# Variants of a minibinder against a glyoxalase-domain protein

The target is a glyoxalase/fosfomycin resistance/dioxygenase domain-containing protein from the Rhizobium/Agrobacterium group.

Target sequence: MFGNNFSLSLSLFVAQGRERQTANFYKSVFGAEETNSYEMLHLMMIELQLGRIGLVVCGSDPKRERAPSYQGPFHPKTDGAVSAMFQLTVPDVEAVVDAAFEAGGMLRDNIQTDLQGRQVATIFDPAGHAWVLIEAEPRNGSAA

Starting binder sequence: MSKEPPKLEFEDNVLKFDPDSKDISLQSLRRMIQWALYQYFAENGAKLSKEKRAKVIKEQFSKMEEVHEALRKGEEVELKFPDPNEN

Structure prediction before any mutation:
Amino acid sequence: MFGNNFSLSLSLFVAQGRERQTANFYKSVFGAEETNSYEMLHLMMIELQLGRIGLVVCGSDPKRERAPSYQGPFHPKTDGAVSAMFQLTVPDVEAVVDAAFEAGGMLRDNIQTDLQGRQVATIFDPAGHAWVLIEAEPRNGSAA
Amino acid sequence: MSKEPPKLEFEDNVLKFDPDSKDISLQSLRRMIQWALYQYFAENGAKLSKEKRAKVIKEQFSKMEEVHEALRKGEEVELKFPDPNEN
């Protein structure tokens, strides 16, 4: 199998003051592990590990975002006001949706079933970023 | 259990690190420098051409290993960003 030497780390910008809530959502709902945090100018940056991916919650100052010379990144101004969606393979879509509701997330679309019988749902986290949850594919009897 | 997160200061185009940051990873340091660049460009970018912005980015990241080593040794260290009025 191709051994890809690329790795991926994502920085998700969130409104100032929502850093901790958003990081806690990723910890409790997605099982992310927090590995570091620090603060600058009353903004937090919270580093997480989500599976093999580094995931960073970055506070965003509205004054900085309005500066004419600032070229982003920007936090979502409303749920789903983003240019990217993230797909997350999970063992139980309904369980993750339930956990998301309890942790301040929202369901964008009703849970659907794809042509292969897998559950799929799209949610917003508390910062307004969108996640597509896809049920893990059944194994065909192969050893794990 | 709960500890206050390290506080970085960015003022007058100088990024100052928390003196207790000696266990910082290179990856976290890169993110701190990038974060300071966002702030620097928000404050100064109107005075900088696209080429000068690229130069600032390259120069600040070129100092990353030196800063990391200083932090690992427990030294006080800061990262200075250029005066935007100089050509």

All structures and binding outcomes described here are predicted by computation, not measured in the laboratory.

## 1. Y38D

For binder swap Y38D, predicted binding is about level with the starting design, which remains the baseline. On the binder's first helix, Y38 rests against target F13, Y70 and P73, whereas the short aspartate only grazes target R64 and Y70. Elsewhere, binder W35 loses target M45 and binder Q39 loses target L41. New backbone hydrogen bonds, from binder L8 to target L41 and binder W35 to target R64, may offset these losses.

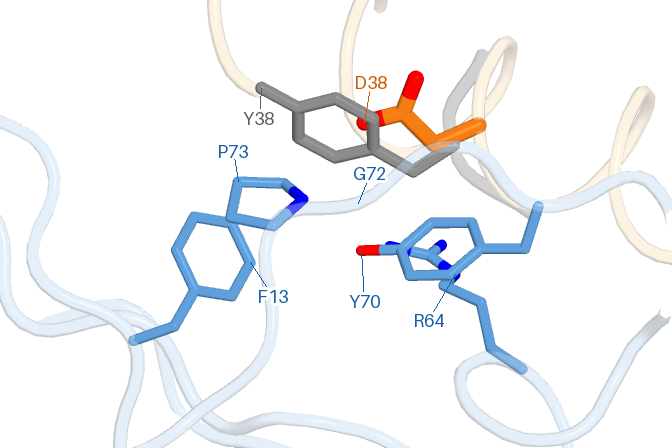
Binder Y38D near target F13, R64, Y70 and P73, with the old side chain gray, the new one orange and target residues blue. Here and below, any dashes link polar atoms that lie close in one sampled model; a bond that most other predictions lack is treated as absent in the text.

## 2. L8F

Comparing L8F with the baseline, predicted binding heavily favors the baseline. Binder L8 lies in a loop near the N terminus, nestling against target Y38 and M40 while its backbone hydrogen-bonds to that of target E39. The mutant cannot be placed reliably on the target. The larger, rigid ring may not fit without disrupting the backbone pairing.

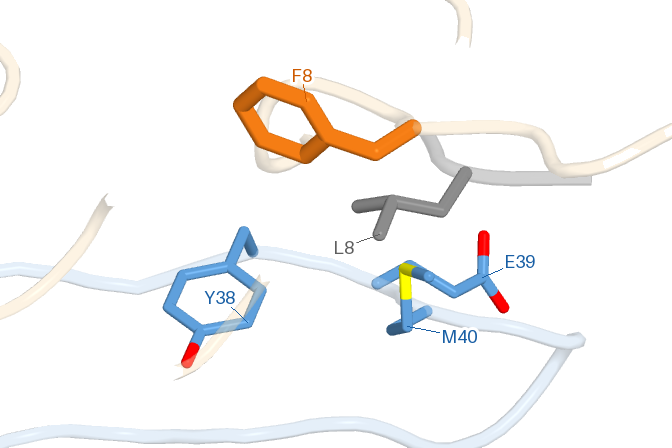
Binder L8F beside target Y38, E39 and M40.

## 3. R31P, Y38M and R53K

The R31P, Y38M, R53K mutant is modelled to engage the target less strongly than the baseline does. On the first helix, binder R31 hydrogen-bonds to target S9, touches V56 and forms a salt bridge with E47; proline only brushes target M45 and E47. Binder M38 preserves the tyrosine's contacts. On the second helix, binder K53 loses the arginine's hydrogen bonds to target S69 and Q71. Lost polar contacts and proline's poor fit in helices are plausible causes, but no swap is isolated.

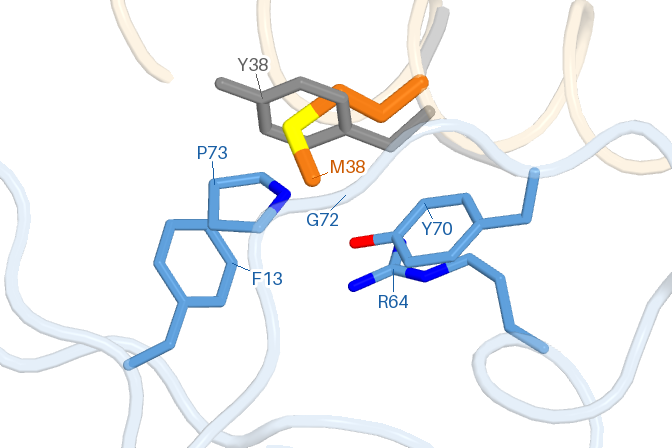
Binder Y38M among target F13, R64, Y70 and P73.

## 4. M32L

M32L appears to help predicted binding, and this mutant becomes the baseline. Methionine at this first-helix position contacts target Y38; leucine keeps that contact and adds target M45. Binder I24 and S28 also settle against target Y38, and binder R31 against target M45, although S28 loses its hydrogen bond to target N36. The compact, branched leucine probably seats the helix more snugly on this hydrophobic part of the target's strands.

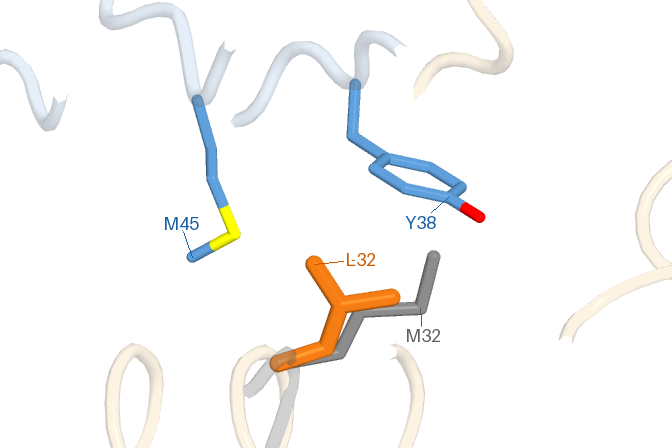
Binder M32L with target Y38 and M45.

## 5. P5Y

The P5Y mutant is expected to bind far less tightly than the baseline. Binder P5, in the N-terminal loop, lies against target S37 and Y38, and with tyrosine there no dependable bound arrangement emerges. Proline is small and restrains the backbone, so the swap may both crowd the target and loosen the loop that pairs with its strand.

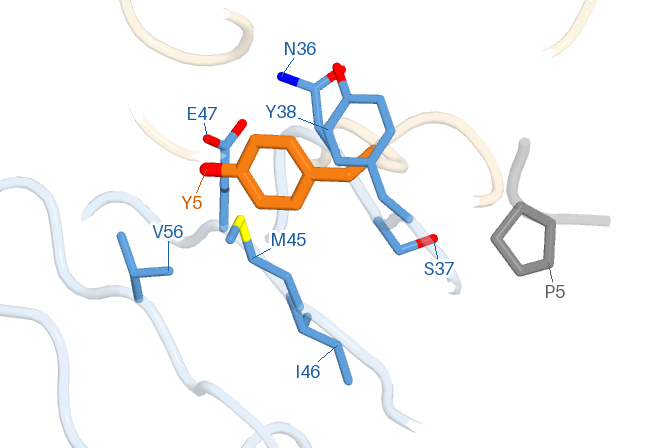
Binder P5Y, laid onto the earlier design's pose, near target N36, S37, Y38, M45 and E47.

## 6. I24M

For I24M, predicted binding is essentially flat, and the baseline stands. This binder loop residue touches target Y38 as either isoleucine or methionine, suggesting that a flexible hydrophobic chain serves about as well as a branched one. Binder W35 loses its contact with target E39 at no evident cost.

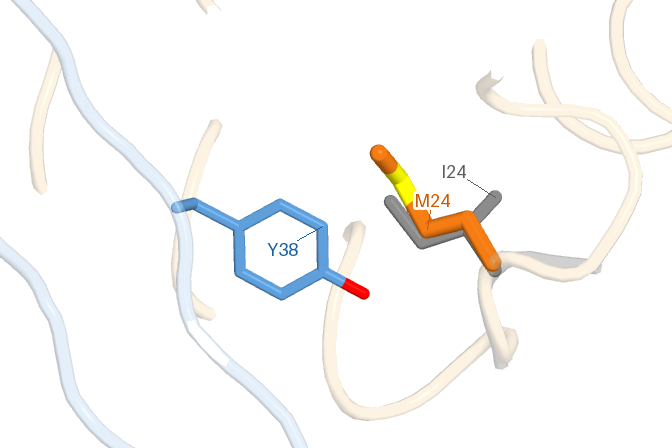
Binder I24M next to target Y38.

## 7. W35F

Between W35F and the baseline, the predicted advantage goes to the mutant, which is carried forward with M32L. On the first helix, binder W35 spans target E39, M40, L43, M44 and M45. Phenylalanine keeps only M40 and L43, while binder F10, in the first strand, gains target L41. A smaller aromatic ring may let neighboring residues settle differently, but the contacts alone do not explain the improvement.

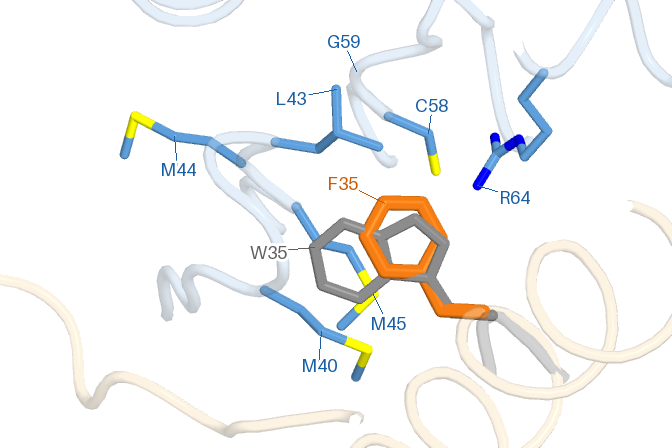
Binder W35F among target M40, L43, M44 and M45.

## 8. K3Q, L15R and R31I

The K3Q, L15R, R31I mutant is computed to engage the target far more weakly than the baseline does, and its position on the target is uncertain. Binder loop residue K3 has no stable contact to lose. However, L15R puts a charge on the binder's second strand where leucine meets the nonpolar target M40, and R31I removes the group that bonds to target S9 and E47. Either could be costly, though their effects cannot be separated.

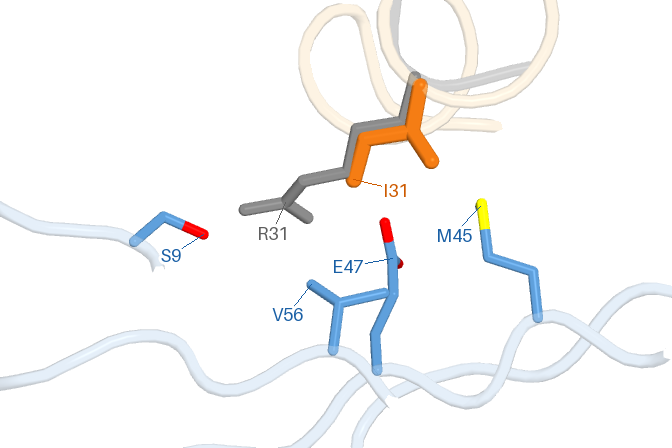
Binder R31I, laid onto the earlier design's pose, with target S9, M45, E47 and V56.

## 9. K7F, F10N and F41V

Together, K7F, F10N and F41V appear to hurt predicted binding severely, leaving no trustworthy model of the complex. In the baseline, binder K7 lies along target E39, binder F10 covers target M40 and L41, and the backbone of binder F41, in the first helix, hydrogen-bonds to target S69. Polar asparagine seems a poor match for the nonpolar partners of F10, but the other swaps may contribute.

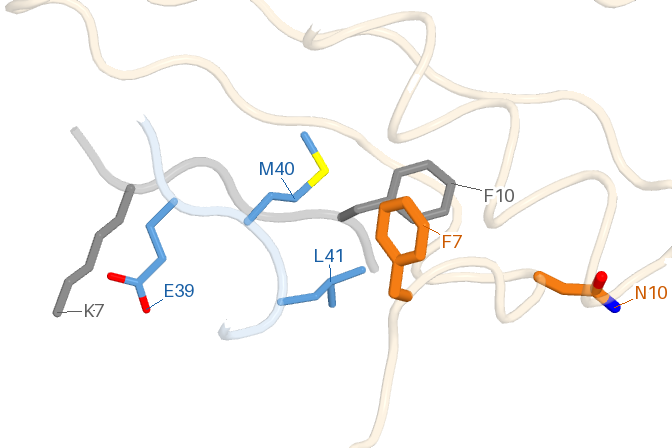
Binder K7F and F10N, laid onto the earlier design's pose, beside target E39, M40 and L41.

## 10. Q39E

The Q39E mutant is expected to bind about as well as the baseline, and it is not adopted. Glutamate at this first-helix position keeps the glutamine's contact with target L41 and adds a salt bridge to target R64, which binder Y38 now also touches. The cost of drawing the charged groups out of water may cancel their attraction.

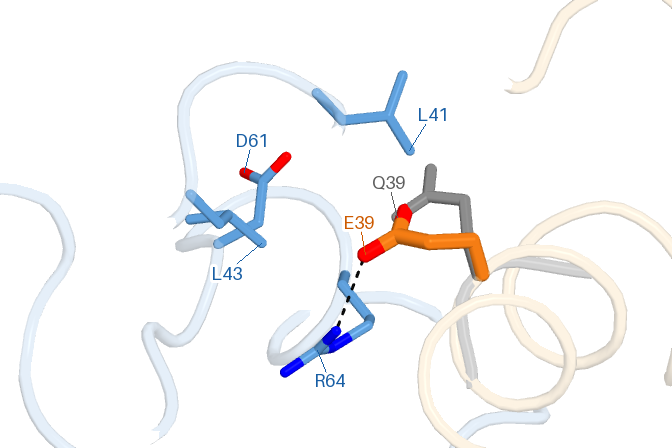
Binder Q39E with target L41, L43, D61 and R64.

## 11. Y38V

For Y38V, predicted binding is down, so the baseline keeps its tyrosine. Valine still meets target Y70 and P73 but no longer reaches F13, and binder F41 and A42 lose their backbone hydrogen bonds to target S69. Binder F35 gains target M45, and binder Q39 hydrogen-bonds to target R64. Since aspartate is tolerated here in the starting design, the lost S69 bonds may matter more than the missing ring itself.

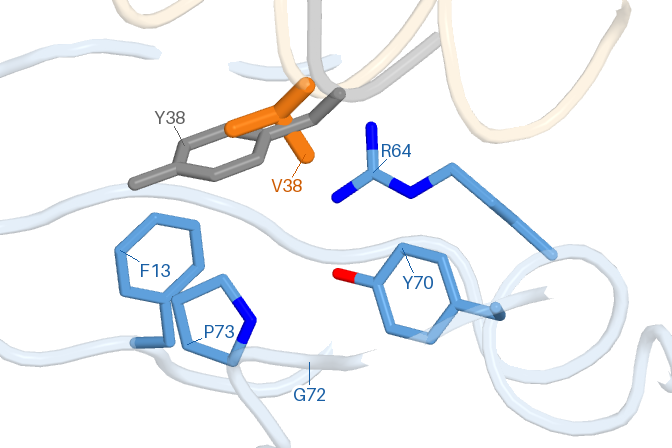
Binder Y38V near target F13, R64, Y70 and P73.

## 12. I24V

I24V against the baseline is a near tie in predicted binding, and isoleucine stays. The shorter valine still reaches target Y38. Taken with I24M, this suggests that the position accepts nonpolar side chains of varied length and shape.

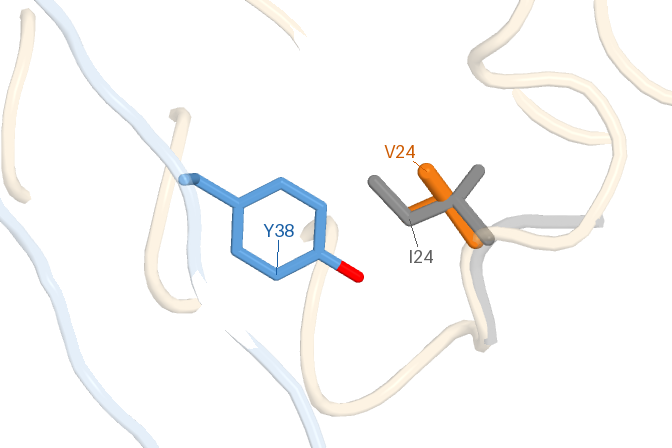
Binder I24V beside target Y38.

## 13. D18S

The D18S mutant is modelled to engage the target about as strongly as the baseline does, and it is set aside. Neither aspartate nor serine at this binder loop position makes a lasting contact with the target, which probably explains why removing the charge matters little.

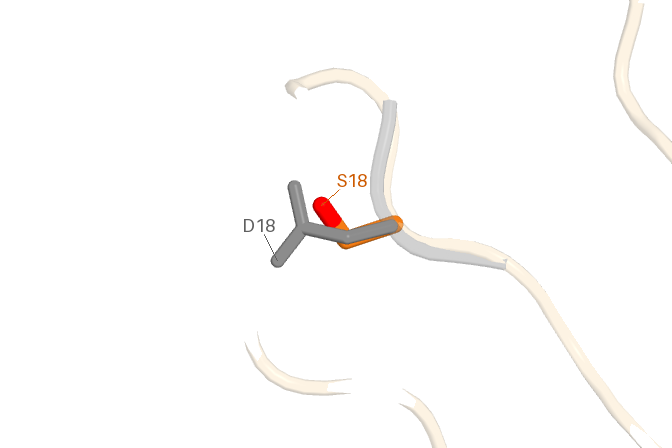
Binder D18S, with no target residue close enough to be drawn.

## 14. K7R

K7R appears neutral for predicted binding, so lysine is retained. Binder K7 leans against target E39, and arginine turns that contact into a salt bridge. As with Q39E alone, a new ion pair brings no clear benefit, perhaps because water competes for both charges.

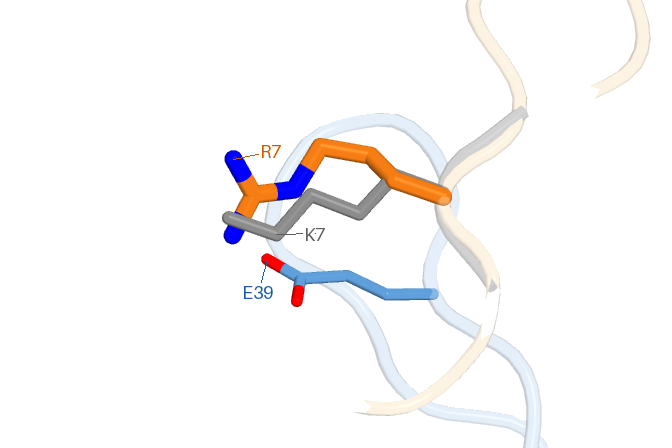
Binder K7R next to target E39.

## 15. P6L, F35W and Q39E

The P6L, F35W, Q39E mutant is expected to bind more tightly than the baseline, and replaces it. Binder L6 keeps the proline's contact with target Y38 and its backbone bond to target E39. It adds a backbone bond to target S37, plausibly through the amide hydrogen that proline lacks. The restored binder W35 reaches beyond target M40 and L43 to target Y38, E39, M44 and M45, while binder E39 forms a salt bridge with target R64.

Nearby, binder P5 gains target E39 and binder Y38 gains target R64, whereas binder K7, F10 and S28 lose target E39, L41 and Y38, respectively. Q39E alone is neutral and phenylalanine outranks tryptophan in mutant 7, but P6L is not tested alone, so the credit belongs to the combination.

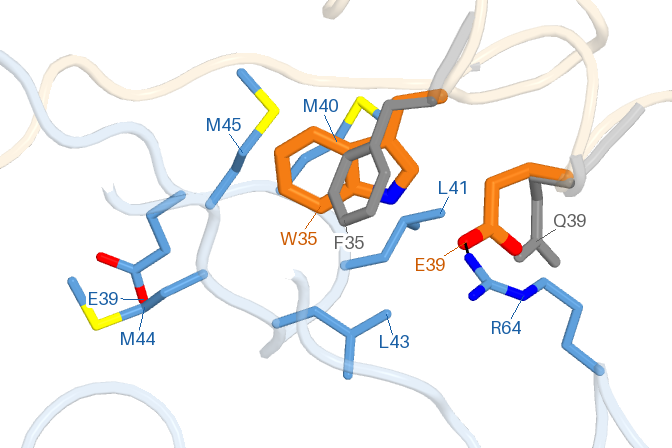
Binder F35W and Q39E with target E39, M40, L41, L43, M44, M45 and R64.

## 16. R31F

For R31F, predicted binding is down, and the baseline is unchanged. Phenylalanine preserves the arginine's nonpolar contacts with target M45 and V56, but loses the hydrogen bond to target S9 and the salt bridge with target E47. This single swap suggests that the charged tip of arginine contributes something that hydrophobic bulk cannot replace.

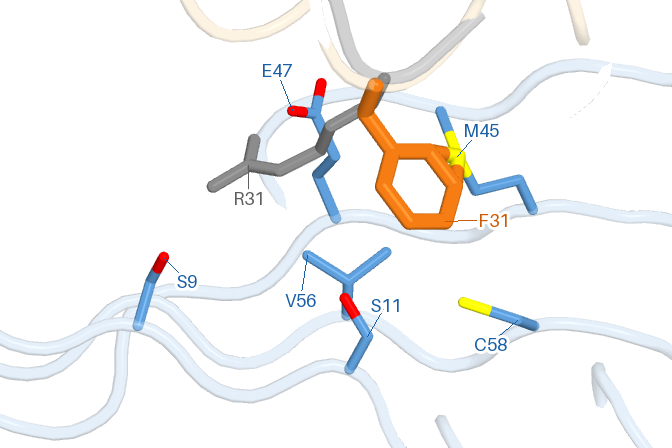
Binder R31F among target S9, M45, E47 and V56.

## 17. E4P, L32M and Y38D

Comparing the E4P, L32M, Y38D mutant with the baseline, predicted binding favors the baseline. Binder loop position 4 only skims target S37 with either residue. Returning to M32 loses target M45, and binder I24 and R31 lose target Y38 and M45, respectively, although binder S28 regains its bond to target N36.

Binder D38 gives up target F13, Y70 and P73 and only grazes R64. Binder F41 also loses its bond to target S69, and binder E39 sits near the like-charged target D61. Undoing M32L plausibly contributes, but Y38D need not be as harmless here as in the starting design.

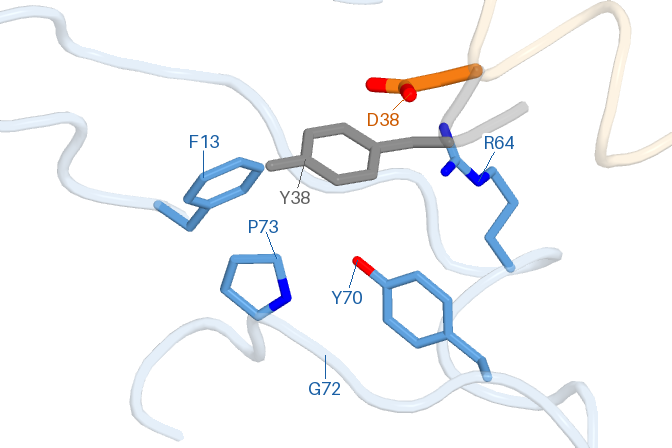
Binder Y38D with target F13, R64, Y70 and P73.

## 18. S28Y, F41H and R53Y

The S28Y, F41H, R53Y mutant is predicted to engage the target far less strongly than the baseline does, and it yields no reliable binding geometry. In the baseline, binder S28 on the first helix hydrogen-bonds to target E47, while binder F41 and R53 bond to target S69. Tyrosine may be too large for the serine's space, and R53Y may release the target loop, but no single cause is established.

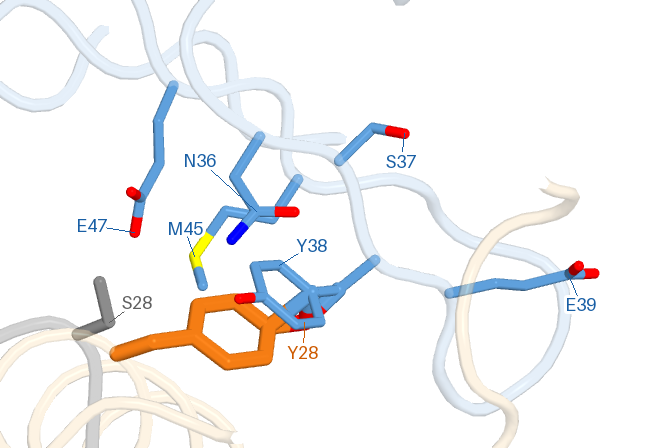
Binder S28Y near target N36, Y38, M45 and E47.

## Final design and target preferences

Mutant 15 is the best design overall, with predicted binding far better than that of the starting design. It differs from the start by P6L, M32L and Q39E, position 35 having returned to tryptophan.

Final binder sequence: MSKEPLKLEFEDNVLKFDPDSKDISLQSLRRLIQWALYEYFAENGAKLSKEKRAKVIKEQFSKMEEVHEALRKGEEVELKFPDPNEN

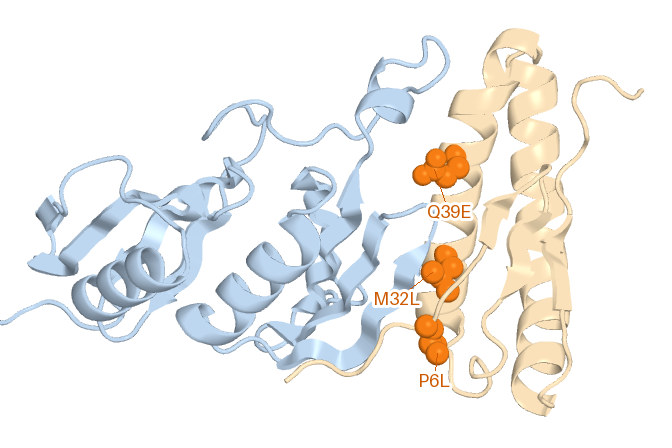
The whole final complex, with the target pale blue, the binder pale orange and side chains that differ from the start as orange spheres.

The predictions favor a binder loop that pairs its backbone with target S37 and E39, with proline at binder position 5 and leucines at 6 and 8. Along the first helix, they favor arginine at 31 for target S9 and E47, leucine at 32 for target Y38 and M45, and an aromatic residue at 35 over target M40 and L43. The best design also sets binder Y38 against target F13, Y70 and P73, and holds target S69 through hydrogen bonds from binder F41, A42 and R53.

Binder positions 18 and 24 tolerate the swaps tried, and added salt bridges from binder positions 7 or 39 bring no clear predicted gain alone. The predictions disfavor aromatic bulk at binder positions 5 and 8, loss of arginine at 31 and valine at 38. On the weaker evidence of combined swaps, they also argue against polar or charged residues at binder positions 10 and 15, and a large side chain at 28.